# Reading a nanobody interface, substitution by substitution

The target is a carbamoyl-phosphate synthase small subunit N-terminal domain-containing protein from Actinomycetaceae.

Target sequence: MSIAVLVTSDGHVFSGRAFGAIGEVVAPAVIDASVADYPRVLASADNGGKIVLFASPHIGNVGIPAPFEPKAVGVVVREVSKVASNWQSKAELEPSLRAAGVVGIEGIDTRALVKLLVKSPDLRVGIFSGTVIDSHDLEEGARIPRDLVNCLQSRVKGAN

Starting nanobody, numbered sequentially: EVKLVESGGGLVQPGGSLRLSCAASGSISGFYEIGWYRQTPGKQRDLVADIESDGTIDYGDSVKGRFTISRDNTKNTVYLQMNSLKPEDTAVYYCYGLGVTGKVYWGQGTQVTVSS

Structure prediction before any mutation:
């Protein structure tokens, strides 16, 4: 639906679709590659203040806690096949993330992002959606304008 | 807890071959990825090859077609067969593993030198 952009502090750019909350977040990124219960991982204190990259195509979901209290501030969801069980689990997770304010992105090359994080584990990442992206009238799959990339990268490098 | 130890590095002539081994002190079946990076002085580590848990293999562009990665889970060992070596392949080669919890394990590195 909505376009989102992920930018790393060293200037790599990924374009995808907004997932969860619409907004902007900059934080360190960490990888979770388990076949995991996504709500439990996002609520883990170990992931507080971080963007969690889910590298596994499987979205485990044993239920959304009420209240759902994620400690992670952002999420990258791997693009998965349209297997009905995986699709339904993703559809159940997104409204909960939106309600909790967790900014997310899907539909990017998560394998490439994993390679970046392996060699640079302190790499800062920003996920951007909403007005800052929509004002550029981007189409899905379109190249992100250089001036926008430079602006977003500057915000990723300058953020606390 | 898991330690990775590289071996098989050395000096080789251009066009030659080497086989690197990476022995793990524990099971490698729990790794999401395992493989090899290399580093020349003053540069970041670059991907050479890796194997993901689903069997997907990825190679760096400069080594595709010349290097082959494989693993033996019963020996907890990963191999890198390096053929048609060039002076540009001179580097320290590091074994690495990415655990399912996101922890990255690095070996100590083994020097490969291809003399021109």
């Amino acid at each position: 639906m909505s376009i989102a952009v992920l930018v790393t502090s060293d200037g790599h750019v990924f374009s995808g679709r907004a997932f969860g909350a619409i907004g902007e977040v900059v934080a360190p990124a960490v990888i979770d590659a388990s076949v995991a219960d996504y709500p439990r991982v996002l609520a883990s204190a170990d992931n507080g203040g971080k963007i969690v990259l889910f590298a596994s195509p499987h979205i485990g979901n044993v239920g959304i806690p009420a209240p759902f209290e994620p400690k992670a501030v952002g999420v990258v969801v791997r693009e998965v096949s349209k297997v009905a069980s995986n699709w339904q689990s993703k559809a159940e997770l997104e409204p909960s993330l939106r309600a909790a304010g967790v900014v997310g992105i899907e539909g990017i090359d998560t394998r490439a992002l994993v390679k970046l994080l392996v060699k640079s584990p302190d790499l800062r990442v920003g996920i951007f959606s909403g007005t800052v992206i929509d004002s550029h009238d981007l189409e899905e799959g379109a190249r992100i304008p250089r001036d926008l990339v430079n602006c977003l990268q500057s915000r990723v490098k300058g953020a606390n | 807890e898991v330690k990775l130890v590289e071996s098989g590095g050395g000096l080789v002539q251009p066009g030659g071959s080497l086989r690197l081994s990476c022995a793990a002190s524990g099971s490698i079946s729990g790794f999401y990825e395992i493989g090899w990076y290399r580093q020349t002085p003053g540069k970041q580590r670059d991907l050479v090859a890796d194997i993901e848990s689903d069997g997907t293999i990825d190679y760096g562009d400069s080594v595709k077609g010349r290097f082959t990665i494989s693993r033996d889970n019963t020996k907890n060992t990963v191999y890198l067969q390096m053929n048609s070596l060039k002076p540009e392949d001179t580097a320290v080669y590091y074994c690495y593993g990415l655990g399912v919890t996101g922890k990255v394990y690095w070996g100590q590195g083994t020097q490969v030198t291809v003399s021109s």

Every structure and binding outcome here is computed, with no experimental measurement behind it.

## The binder's CDR3 and CDR1 loops

Step 1 changes leucine 98 to isoleucine in the starting design, our first reference. Leu98 rests against the target's Ile31. Is weaker binding predicted?

Result: No, comparable binding is predicted, and the reference stays. Ile98 leans on target Val118 instead, while several neighboring contacts shift. A similarly sized hydrophobic residue seems acceptable here.

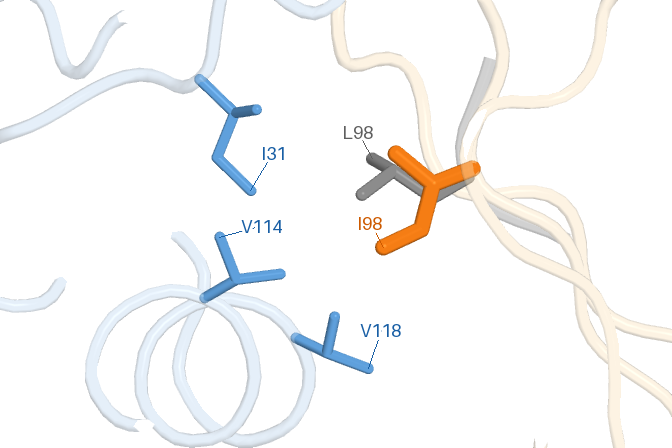
Leucine 98 to isoleucine near Ile31, Val114 and Val118, with the old side chain gray, the new one orange and target residues blue. These views use one predicted model apiece and draw its polar contacts as dashes; only those that persist from model to model count as bonds in the text.

Step 2 changes glutamate 33 to methionine. Glu33 forms a salt bridge with the target's Lys115. Is the binder now predicted to bind more or less avidly?

Result: More avidly, the prediction suggests, and this becomes the reference. Met33 only grazes target Val114 and Lys115, while binder Glu52 gains a salt bridge to target Arg78. Lys115 has other acidic partners, so a neutral residue may sit more comfortably beside them.

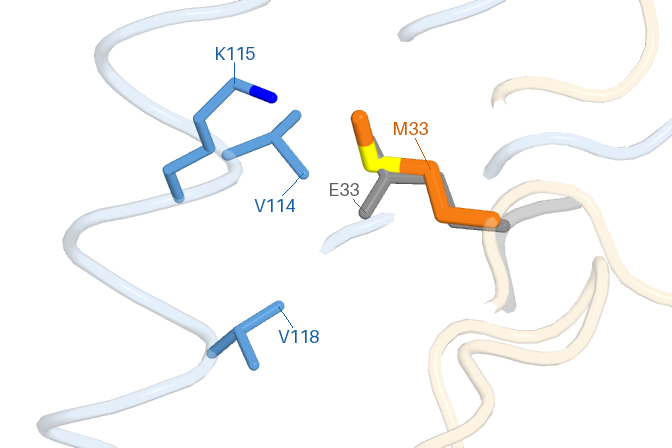
Glutamate 33 to methionine near target Val114, Lys115 and Val118.

## Around the target's Lys115, Ile31 and Arg78

Step 3 changes aspartate 50 to asparagine and aspartate 58 to asparagine. Both aspartates pair with the target's Lys115, and Asp58 also packs against it. What is the expected affinity change?

Result: A large predicted decrease, so the reference stays. No reliable bound arrangement emerges. Asparagine keeps aspartate's shape without its charge, suggesting that Lys115 needs at least one of these acids.

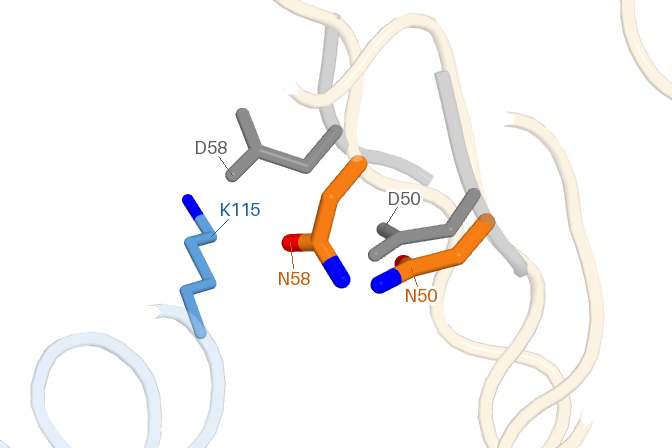
Aspartate 50 to asparagine and aspartate 58 to asparagine beside target Lys115.

Step 4 changes glycine 102 to glutamine and valine 104 to alanine. Gly102 shares a backbone hydrogen bond with the target's Ile31, and Val104 touches target Val118. Is this variant expected to bind less well than the reference?

Result: Yes, much weaker binding is predicted, and both are dropped. The complex cannot be modelled with confidence. The loop may need glycine's flexibility, valine's packing, or both.

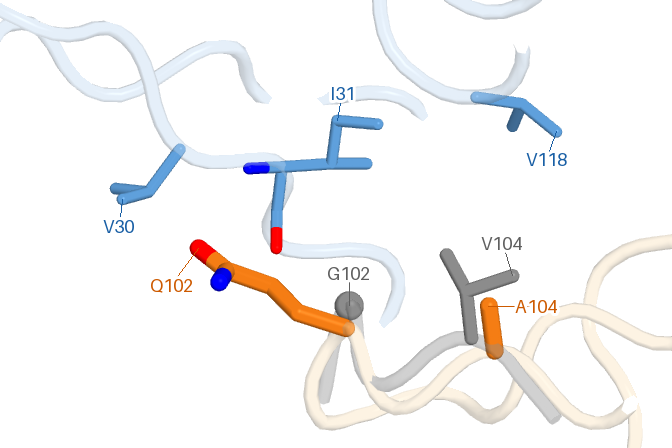
Glycine 102 to glutamine and valine 104 to alanine near target Val30, Ile31 and Val118.

Step 5 changes tyrosine 32 to leucine and glutamate 52 to aspartate. Tyr32 covers the target's Ala33 and Ala55 and hydrogen-bonds to its Arg78, while Glu52 pairs with both Arg78 and Arg111. Is the modelled binding more or less avid?

Result: Far less avid in the prediction, so neither is kept. Leu32 still touches both alanines, but Asp52 pairs only with Arg111. The shorter acid's reach or the missing aromatic ring could be responsible.

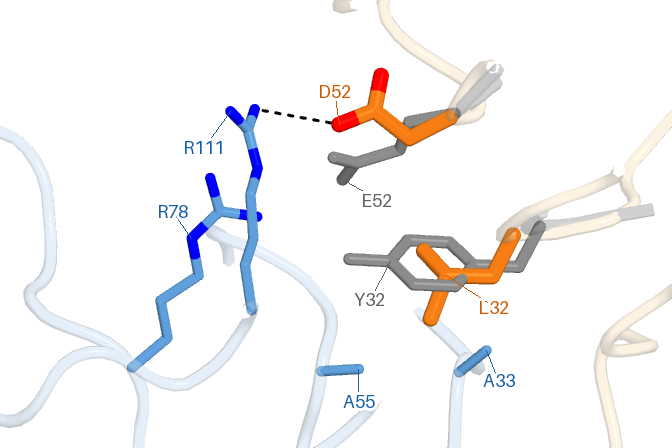
Tyrosine 32 to leucine and glutamate 52 to aspartate near target Ala33, Ala55, Arg78 and Arg111.

Step 6 changes tyrosine 32 to lysine and aspartate 58 to glycine. Tyr32 contacts the target's Ala33, Ala55 and Arg78, and Asp58 pairs with its Lys115. How is affinity expected to change?

Result: A decrease is predicted, and the reference stands. Lys32 keeps the alanine contacts but brings positive charge close to Arg78, while Gly58 has no lasting target contact. Repulsion and the lost salt bridge may both contribute.

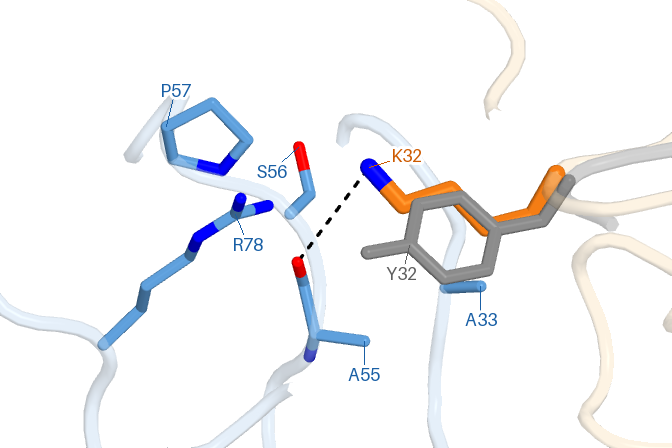
Tyrosine 32 to lysine near target Ala33, Ala55, Ser56, Pro57 and Arg78.

Step 7 changes aspartate 58 to tryptophan and threonine 101 to phenylalanine. Asp58 pairs with the target's Lys115, whereas Thr101 only brushes its Ile31. Would one anticipate a drop in predicted binding?

Result: Yes, weaker binding is predicted, and the pair is set aside. Phe101 settles against target Ser34, but Trp58 scarcely reaches Lys115. The added packing may not repay the lost charge pair, though neither substitution is tested alone.

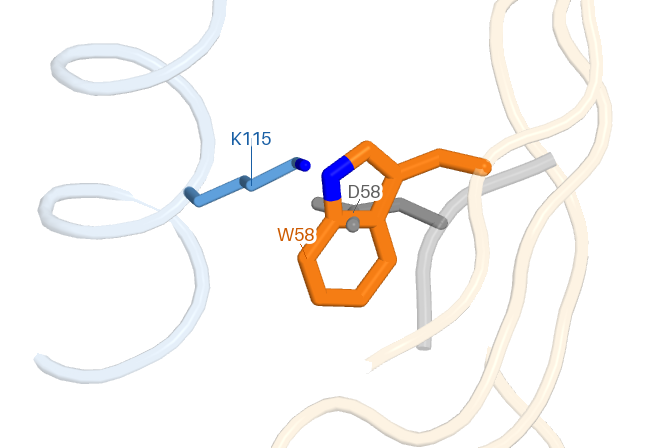
Aspartate 58 to tryptophan beside target Lys115.

## From the target's Ile31 to its Arg111

Step 8 changes leucine 98 to phenylalanine, placing a ring where leucine meets the target's Ile31. Is the binder expected to hold on more or less avidly?

Result: Much less avidly, by prediction, so Leu98 stays. No dependable placement on the target is found. Since isoleucine is tolerated, the rigid ring is probably too bulky.

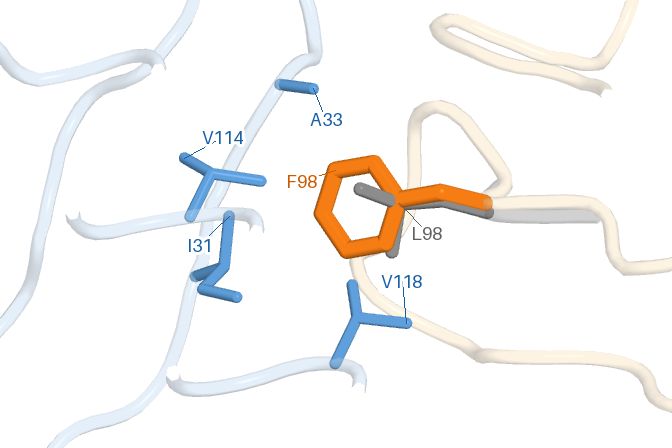
Leucine 98 to phenylalanine near target Ile31, Ala33, Val114 and Val118.

Step 9 changes threonine 56 to tryptophan and glycine 99 to aspartate. Thr56 lies against the target's Arg111, and Gly99 has no persistent target contact. What affinity change is expected?

Result: A predicted increase, and both enter the reference. Trp56 also lies against Arg111, while Asp99 makes no lasting contact. A broad aromatic face often suits arginine, but the aspartate might help through loop shape or overall charge, so the credit cannot be assigned.

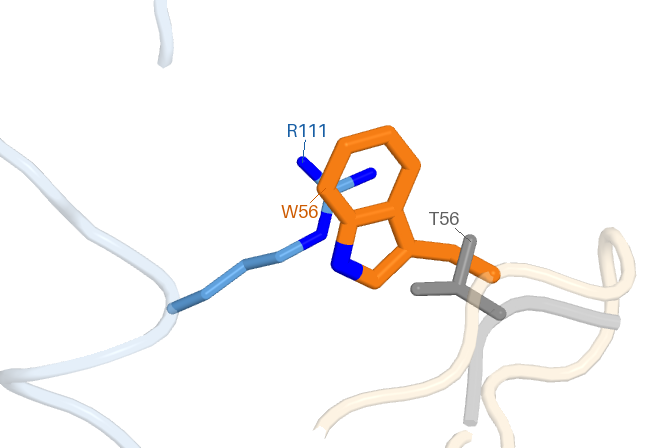
Threonine 56 to tryptophan beside target Arg111.

Step 10 changes aspartate 50 to glutamate and valine 104 to tyrosine. Asp50 pairs with the target's Lys115, and Val104 packs against its Val118. Is this variant predicted to bind less well?

Result: Yes, far weaker binding is predicted, and neither is retained. Tyr104 touches target Val118 and Pro121 and hydrogen-bonds to the backbone of target Leu117. Glu50, however, loses the salt bridge, and binder Tyr37 loses its hydrogen bond to the Lys115 backbone. Either larger side chain may disturb the fit around that lysine.

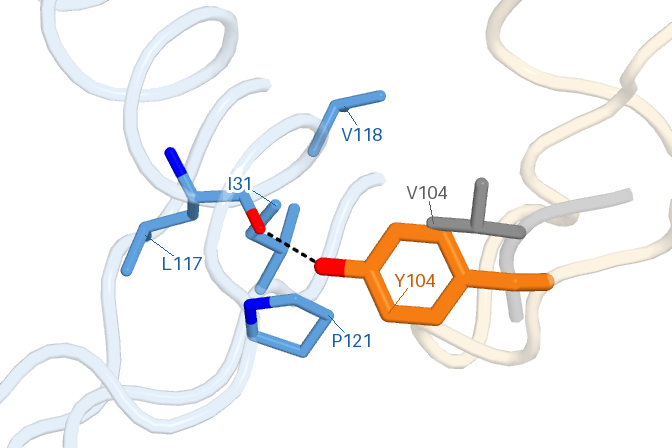
Valine 104 to tyrosine near target Ile31, Leu117, Val118 and Pro121.

Step 11 changes tyrosine 32 to phenylalanine. Tyr32 covers the target's Ala33 and Ala55, with hydrogen bonds to Arg78 and the Ala55 backbone. Is the computed binding more or less avid without its hydroxyl?

Result: More avid, as modelled, making this the new reference. Phe32 keeps both alanine contacts and gives up the hydrogen bonds. The lost bonds do not explain the gain, but perhaps they never repaid the cost of removing water from the hydroxyl.

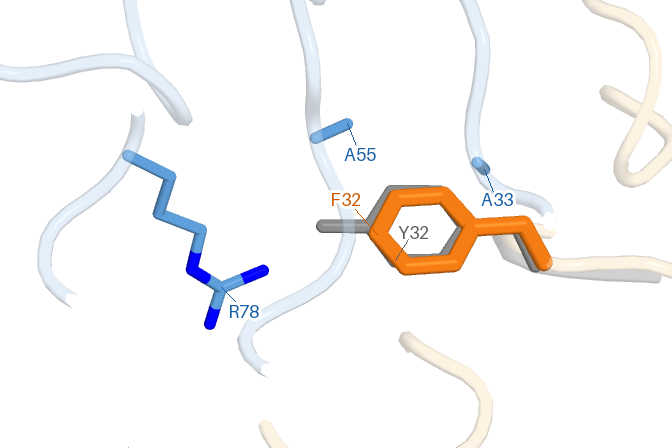
Tyrosine 32 to phenylalanine near target Ala33, Ala55 and Arg78.

## The target's Val118 and its Ile31–Ser34 stretch

Step 12 changes glutamate 52 to alanine and valine 104 to tryptophan. Glu52 bridges the target's Arg78 and Arg111, and Val104 touches its Val118. What should happen to the predicted affinity?

Result: A large decrease is expected, leaving the reference unchanged. Ala52 forfeits both salt bridges. Trp104 contacts target Ile31 and Val118, but binder Tyr37 again loses its hydrogen bond to Lys115. Lost charge pairing, crowding or both could account for this.

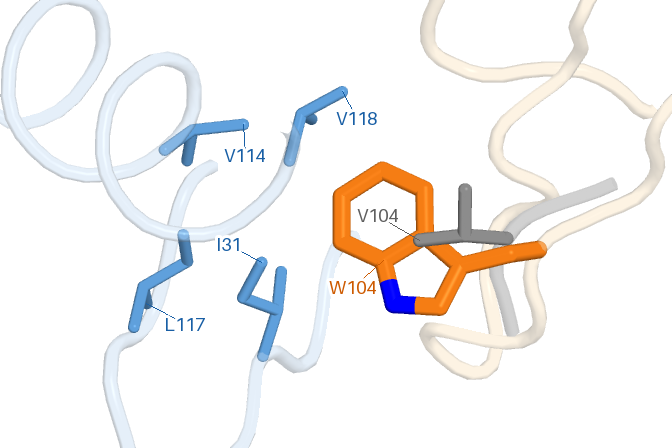
Valine 104 to tryptophan near target Ile31, Val114, Leu117 and Val118.

Step 13 changes valine 100 to leucine. Val100 packs against the target's Ala33 and Ser34 and joins both through backbone hydrogen bonds. Is weaker binding expected?

Result: No, similar binding is predicted, and Val100 stays. Leu100 makes the same contacts, probably because backbone pairing is largely indifferent to one extra side-chain carbon.

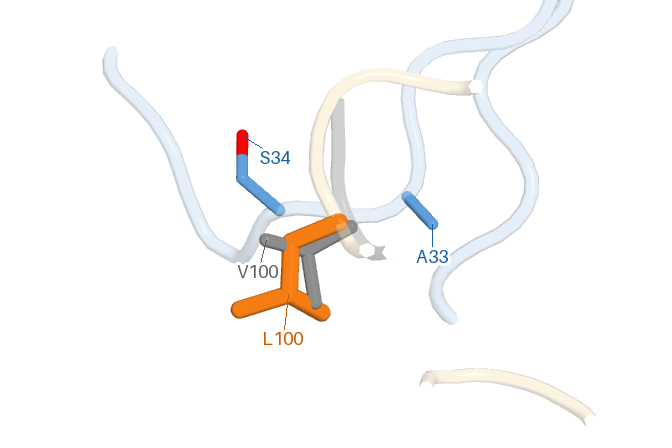
Valine 100 to leucine beside target Ala33 and Ser34.

Step 14 changes tyrosine 96 to leucine. Tyr96 sits against the target's Val118. Is the binder predicted to bind more or less avidly?

Result: Apparently neither; predicted binding looks unchanged, so Tyr96 remains. Leu96 still meets Val118, which gains contact with binder Met33 and loses it with binder Trp106. Hydrophobic cover seems to matter more here than a ring.

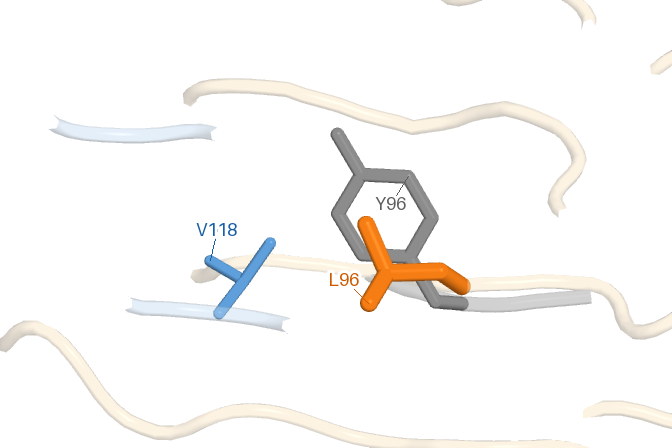
Tyrosine 96 to leucine beside target Val118.

Step 15 changes leucine 98 to phenylalanine again, now in a reference carrying Phe32, Trp56 and Asp99. Leu98 still rests on the target's Ile31. What is the expected affinity change?

Result: A large predicted decrease, and the substitution is discarded. Phe98 touches target Ile31, Val114 and Val118, but binder Tyr37 loses its contacts with target Lys115, Val118 and Lys119. The ring seems to gain its packing by prying a neighbor away.

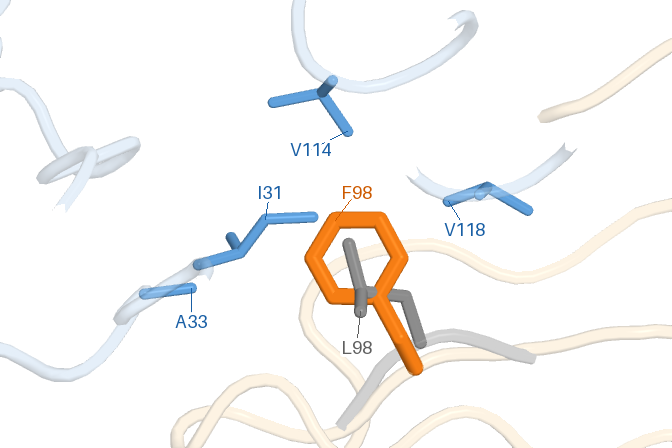
Leucine 98 to phenylalanine near target Ile31, Ala33, Val114 and Val118.

## The whole interface

The best design is the reference from step 11, carrying Phe32, Met33, Trp56 and Asp99. It is predicted to bind far better than the start, with moderate confidence in the modelled interface.

Final nanobody: EVKLVESGGGLVQPGGSLRLSCAASGSISGFFMIGWYRQTPGKQRDLVADIESDGWIDYGDSVKGRFTISRDNTKNTVYLQMNSLKPEDTAVYYCYGLDVTGKVYWGQGTQVTVSS

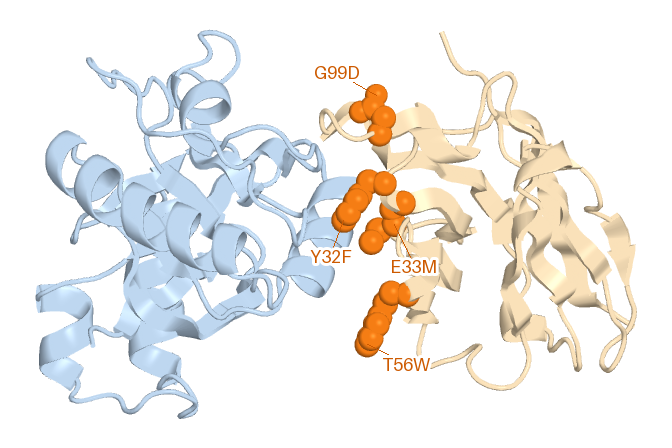
The final complex, with the target pale blue, the binder pale orange and side chains that differ from the start as orange spheres.

The predictions favor acids facing the target's basic residues: binder Asp50 and Asp58 at Lys115, Glu52 between Arg78 and Arg111, Asp54 at Arg111, and Asp46 at Lys119. Every variant altering 50, 52 or 58 fares worse, although each carries two substitutions. Position 33 does better with methionine than with another acid, and Trp56 against Arg111 is favored together with Asp99.

Elsewhere, the models favor hydrophobic side chains that fit. Binder Phe32 covers target Ala33 and Ala55, while Tyr37, Tyr96, Val104 and Trp106 surround target Val118, with Tyr37 also bonding to the Lys115 backbone. Position 96 accepts leucine, 98 takes leucine or isoleucine, and 100 takes valine or leucine while pairing with the target's backbone.

The predictions argue most clearly against phenylalanine at binder position 98. More tentatively, they discourage large rings at 104, positive charge near target Arg78, and neutralizing or resizing the acids at 50, 52 and 58.